# Changing a minibinder against Sigma-24

The target is Sigma-24 from Marinilabiliaceae, or possibly one domain of it. The binder is a helical protein of 64 residues.

Target sequence: MVQSDKELVNQILEGDIQSFETLVNEFKERVMNICYSYTNDLSDAEDISQEVFVEIFKSLRKFKGESSLSTWVFRIASNKSLDHIRKQKRTKRGAGLTSYINDFKNNDWSVDHMNHPDEEMMQNQRKELLYKGLSKLSGRQKEAFVLTQIEGMNQQMVSKMMNTSVKSVESLVMRARKKLKAILEKQIKEYL

Starting binder: SLMQQFKAIAAMSPEDRVELARRLPREFDEVAERYESGELDEPTARAQLREIKLRLQVALAVSQ

Here is the predicted structure of the unmutated complex.
Amino acid sequence: MVQSDKELVNQILEGDIQSFETLVNEFKERVMNICYSYTNDLSDAEDISQEVFVEIFKSLRKFKGESSLSTWVFRIASNKSLDHIRKQKRTKRGAGLTSYINDFKNNDWSVDHMNHPDEEMMQNQRKELLYKGLSKLSGRQKEAFVLTQIEGMNQQMVSKMMNTSVKSVESLVMRARKKLKAILEKQIKEYL
Amino acid sequence: SLMQQFKAIAAMSPEDRVELARRLPREFDEVAERYESGELDEPTARAQLREIKLRLQVALAVSQ
Repeated sequence: MVQSDKELVNQILEGDIQSFETLVNEFKERVMNICYSYTNDLSDAEDISQEVFVEIFKSLRKFKGESSLSTWVFRIASNKSLDHIRKQKRTKRGAGLTSYINDFKNNDWSVDHMNHPDEEMMQNQRKELLYKGLSKLSGRQKEAFVLTQIEGMNQQMVSKMMNTSVKSVESLVMRARKKLKAILEKQIKEYL
Repeated sequence: SLMQQFKAIAAMSPEDRVELARRLPREFDEVAERYESGELDEPTARAQLREIKLRLQVALAVSQ
């Protein structure tokens, strides 16, 4: 863990909300990319991204420095996104408002758990091309590519996050890169 | 925005945060009932329900 990450985390834990804003600004685009890689829906990805930063704030005391801060953040983003997808499969309709309401009512919002000791701009053409290309990958190809190639995570760590082998991650990334290259080359040619 | 909610709620007293966290589930239920009765359309209800849920999540997170 780099020294600046440790200082940032300590400042947040001491109650400095401006330091938490620094963390949010550092990670929000990368977290958004991860959430989008799972959901293929910008509105869902934005909702999940907000929940990710709330969870980061709640859980920061649990960060032990056994991984980089970014790896820890991305694990939370992946887990929240997977939970969202699992809920959508159960409801057959995905993000319907009735399902949203029922999920809220089934959650425990008790204040008894509040511990007496208690997160545009217009998108440029390059971002639009990236999102368009990513949307055409399979979910597993997209996940492996985003985590390894965009977020720079170690393949061994990504294999554990994806519950698969390192060789499988390498294969997914290779196929994702090949497909994305073809898609982006076609789109760039049509743009020019 | 997310950071607007964190900043506003962090500035509250602990007592005001507890009161807010108790009130927000009732406000959520009221908006949900108005949507289910047809009083609110889906886009309006969705925006209000999302805002209420975010405020509740932040209030609970800040109060840990």

The target's site includes nonpolar residues around F20, V54 and F57, another group around L97, Y100, F104 and W109, and the acidic E21, D47 and E51. All structures and binding effects here are computed, not measured.

Each candidate is made from and compared with the working design, the best so far, which is initially the starting binder.

## R to M at position 17, R to K at 50, V to N at 62

Q: How do these changes in helices 2 and 3 fare?

A: They are predicted to weaken binding greatly. Binder K50 keeps the salt bridge to target D47, N62 still meets target F57, and M17 gives up only a marginal contact. However, the binder shifts and its K53 loses a salt bridge to target E51. No single change can be blamed.

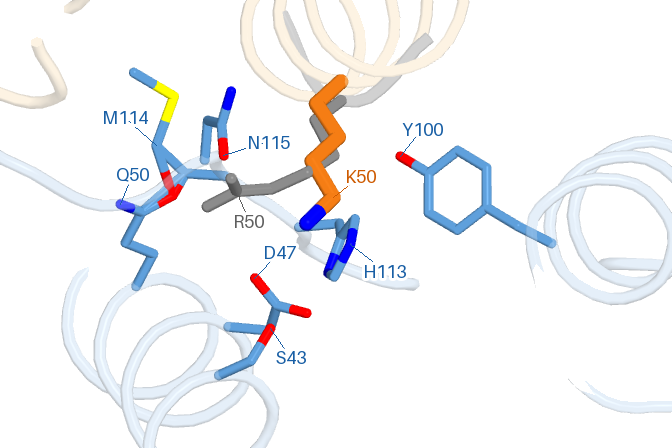
R to K at position 50 near target D47 and Y100, with the old side chain gray, the new orange and target residues blue. Dashes in these pictures mark polar contacts in a single prediction; the text goes by what most predictions agree on, which may be fewer bonds.

## Q to M at position 57, L to V at 60

Q: What happens with this pair in helix 3?

A: Predicted binding improves, and both changes are kept. M57 retains target V54 and W109 and adds E51, while the shorter V60 only grazes W109 and M114. Methionine may suit these partly nonpolar surroundings better than glutamine, though its effect is not isolated.

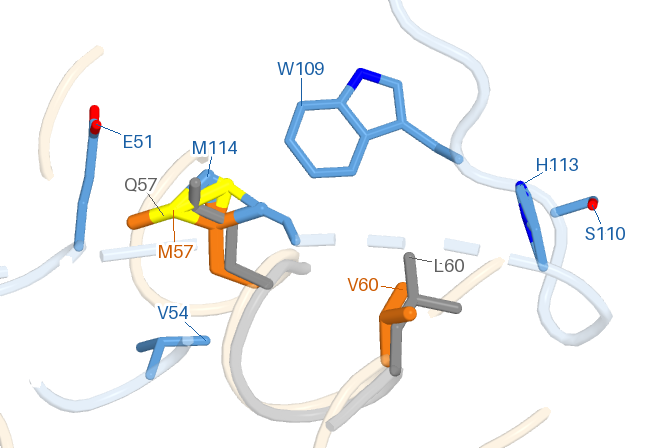
Q to M at position 57 and L to V at 60, with target E51, V54 and W109.

## R to L at position 46

Q: What does leucine do early in helix 3?

A: It is predicted to strengthen binding and joins the working design. Arginine lies against target L97, whereas leucine meets both L97 and Y100. Binder Y35 also gains a hydrogen bond to the backbone of target L97. A nonpolar side chain plausibly fits this patch better than a charged one.

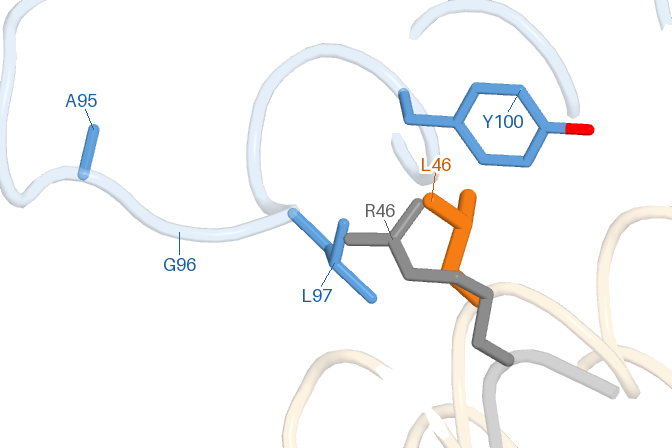
R to L at position 46, beside target L97 and Y100.

## S to T at position 63

Q: Does an extra methyl group at the end of helix 3 matter?

A: It is predicted to be deleterious. Serine brushes target V111, while threonine finds no lasting contact. That small difference hardly explains the result.

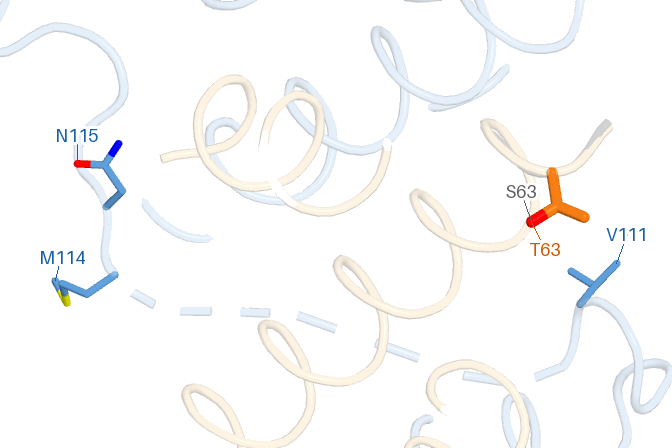
S to T at position 63, near target V111 and M114.

## F to L at position 6, S to D at 63, Q to H at 64

Q: What follows from changing both ends of the binder?

A: Predicted binding is sharply reduced. In helix 1, L6 keeps target F20 and F57 but loses V54. D63 has no stable partner, and H64 lacks glutamine's hydrogen bond to target H113. Poorer filling at position 6 is one possible cause.

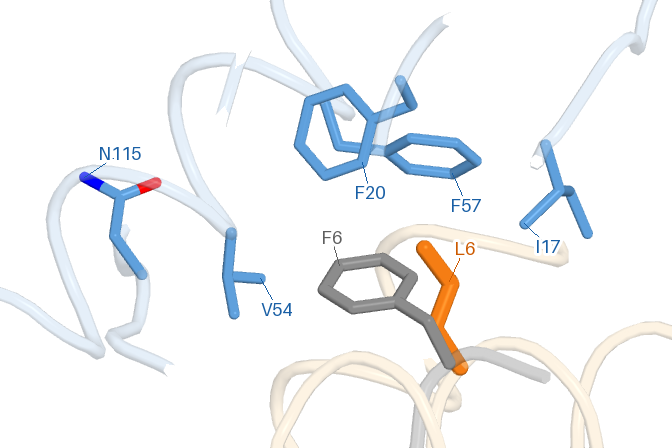
F to L at position 6, with target F20, V54 and F57.

## F to I at position 6, A to Q at 59 and 61

Q: How does isoleucine in helix 1 combine with glutamines in helix 3?

A: This candidate is expected to be a much weaker binder. Beforehand, F6 rests on target F20, V54 and F57, A61 skims that patch, and A59 has no regular contact. The candidate cannot be placed reliably, so its contacts are unknown.

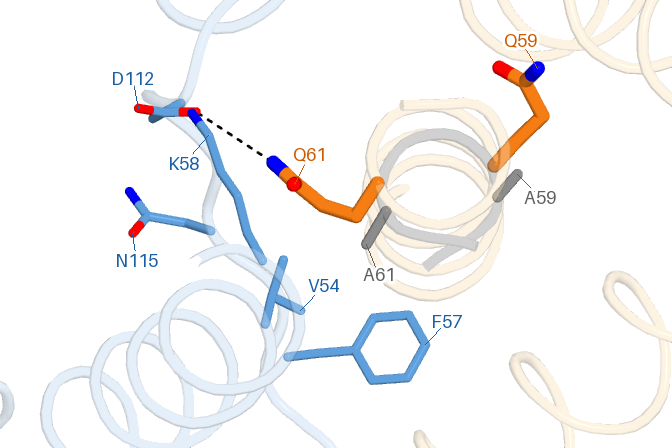
A to Q at positions 59 and 61, with target V54, F57 and K58.

## V to S at position 62

Q: What is the effect of a small polar residue late in helix 3?

A: It is predicted to diminish binding greatly. Either side chain only grazes target F57, so direct contacts do not explain the drop. Elsewhere, contacts rearrange and binder Y35 loses its hydrogen bond, suggesting an indirect effect.

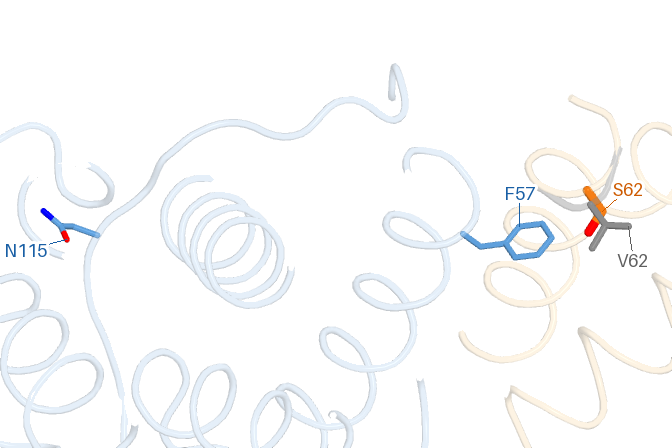
V to S at position 62, near target F57.

## D to P at position 29, V to L at 60

Q: How do proline in helix 2 and leucine in helix 3 fare?

A: Together they are predicted to be strongly deleterious. Position 29 loses a faint contact with target K105, and position 60 loses target W109. The binder shifts, and its L56 leaves target F104 and W109. Proline, lacking a backbone NH, may distort helix 2.

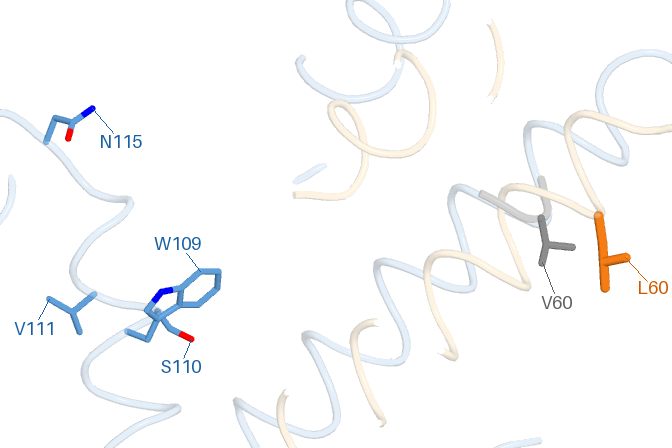
V to L at position 60, near target W109 and V111.

## R to E at position 50

Q: What does reversing this charge in helix 3 do?

A: Predicted binding is greatly reduced. In the working design, R50 forms salt bridges with target D44 and D47 and a hydrogen bond with S43. Glutamate loses these and brings a negative charge close to D47, probably causing repulsion.

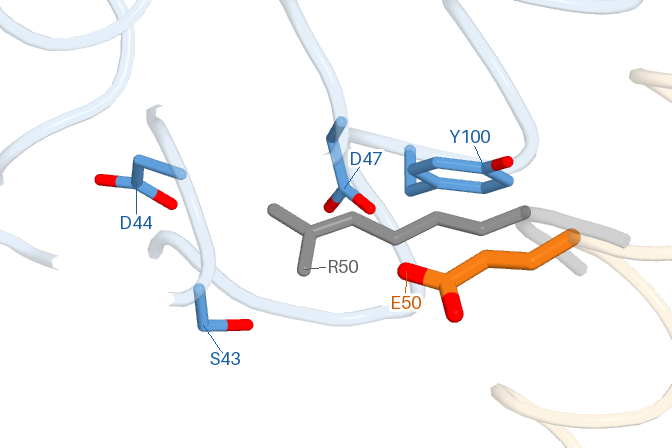
R to E at position 50, with target S43, D44 and D47.

## V to Q at position 58, A to N at 61

Q: How does helix 3 respond to these amide side chains?

A: A far weaker binder is expected. The original residues sit lightly against the target around V54, and the candidate has no dependable modelled position. Larger polar groups may fit this mostly nonpolar surface poorly.

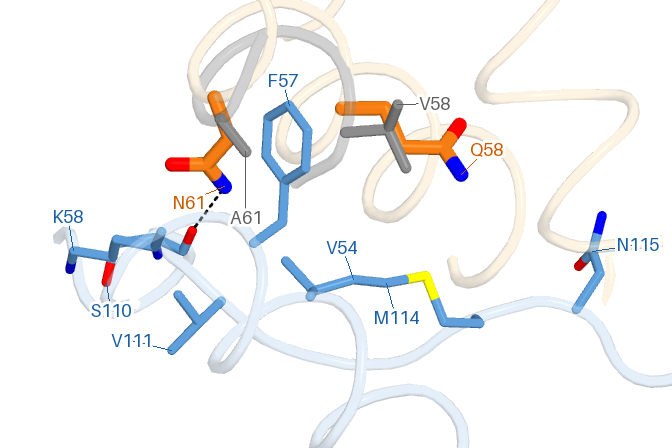
V to Q at position 58 and A to N at 61, near target V54, F57 and K58.

## Q to L at position 5, E to R at 33, V to L at 60

Q: What comes of one change in each helix?

A: The combination is predicted to boost binding, and all three are kept. Valine meets target W109, while the longer L60 also reaches M114. L5 and R33 have no persistent target contact, like their predecessors, but could help indirectly. Leucine is evidently acceptable at 60, which points toward proline as the earlier problem.

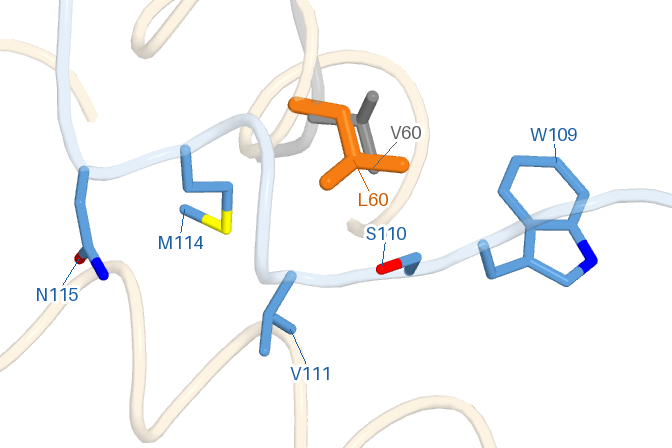
V to L at position 60, beside target W109 and M114.

## F to L at position 28, E to D at 42

Q: What do smaller side chains in helices 2 and 3 bring?

A: They are predicted to weaken binding. L28 keeps target F104 but trades Y100 and I101 for K105. D42 scarcely reaches target L97, where glutamate meets both G96 and L97. The binder shifts, and a new salt bridge from its D29 to target K105 apparently fails to compensate.

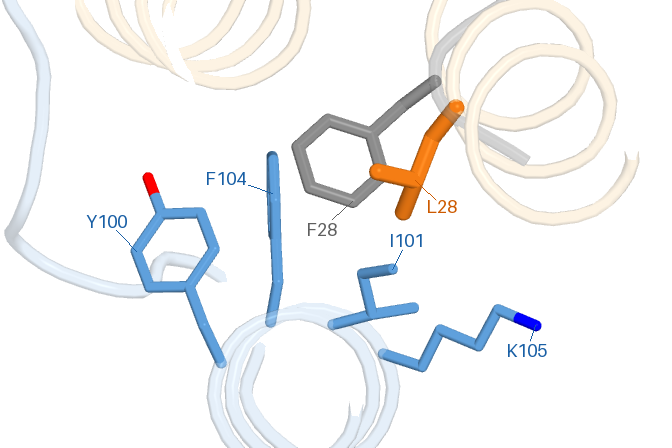
F to L at position 28, with target Y100, I101, F104 and K105.

## K to S at position 7, L to F at 46, A to S at 59

Q: How do these changes in helices 1 and 3 play out?

A: Predicted binding is much reduced. S7 loses lysine's salt bridge to target E21, and S59 loses a light touch on M114. F46 meets target L97 and Y100, but binder Y35 loses its hydrogen bond. Both the missing charge and the bulkier ring may contribute.

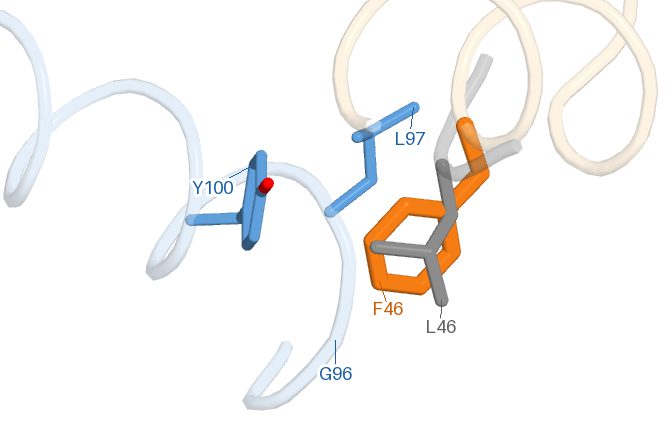
L to F at position 46, beside target G96, L97 and Y100.

## R to I at position 17, R to W at 22, Y to D at 35

Q: What results from these changes along helix 2?

A: The candidate is expected to be a weaker binder. Positions 17 and 22 make no sustained target contact before or after. D35 loses tyrosine's hydrogen bond and most of its packing against target L97 and I101, the likeliest cause, though not an isolated one.

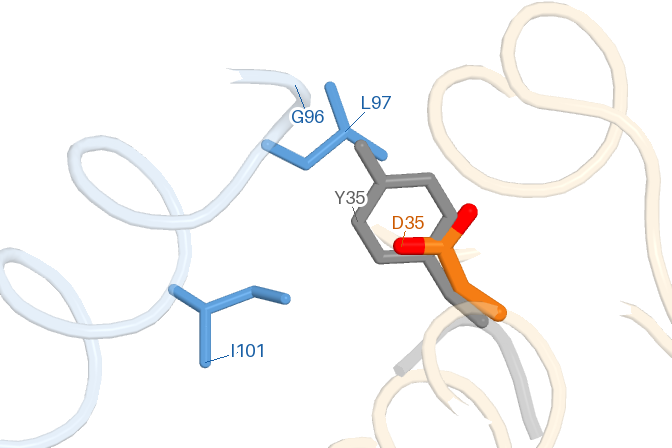
Y to D at position 35, near target L97 and I101.

## F to R at position 6

Q: What does arginine do at this point in helix 1?

A: It is predicted to diminish binding severely. F6 nestles among target I17, F20, V54 and F57, whereas the arginine candidate has no trustworthy placement. Burying a charge among these nonpolar residues is probably costly.

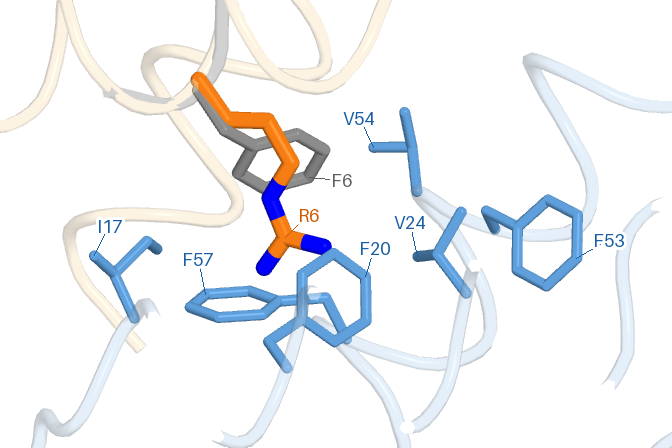
F to R at position 6, overlaid on the working design's pose, with target I17, F20, V54 and F57.

## The final design and what the target wants

The best design carries Q to L at position 5, E to R at 33, R to L at 46 and Q to M at 57, with leucine restored at 60. It is expected to bind much more strongly than the starting binder.

Final binder: SLMQLFKAIAAMSPEDRVELARRLPREFDEVARRYESGELDEPTALAQLREIKLRLMVALAVSQ

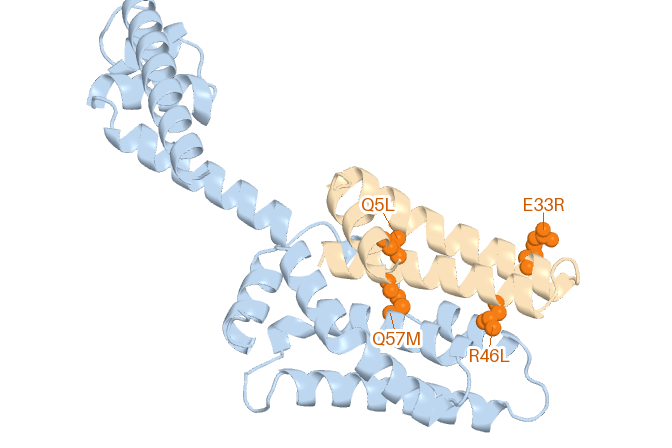
The final complex, with the target pale blue, the binder pale orange and side chains that differ from the start as orange spheres.

The predictions favor a binder that covers both nonpolar patches. Binder F6 supplies an aromatic ring near target F20 and F57. Aromatic F28 and Y35 and aliphatic L46 cover the target's L97 to F104 region, while nonpolar M57 and L60 meet target W109. Positive side chains, R50 and K7, pair with the target's acidic residues. Single changes support F6, L46 and R50, while the other preferences rest on combined changes.

The predictions disfavor arginine at binder position 6, negative charge at 50 and, less certainly, proline in helix 2 or smaller replacements for the aromatic residues. They also favor leaving V58, A61, V62 and S63 alone, despite their modest contacts.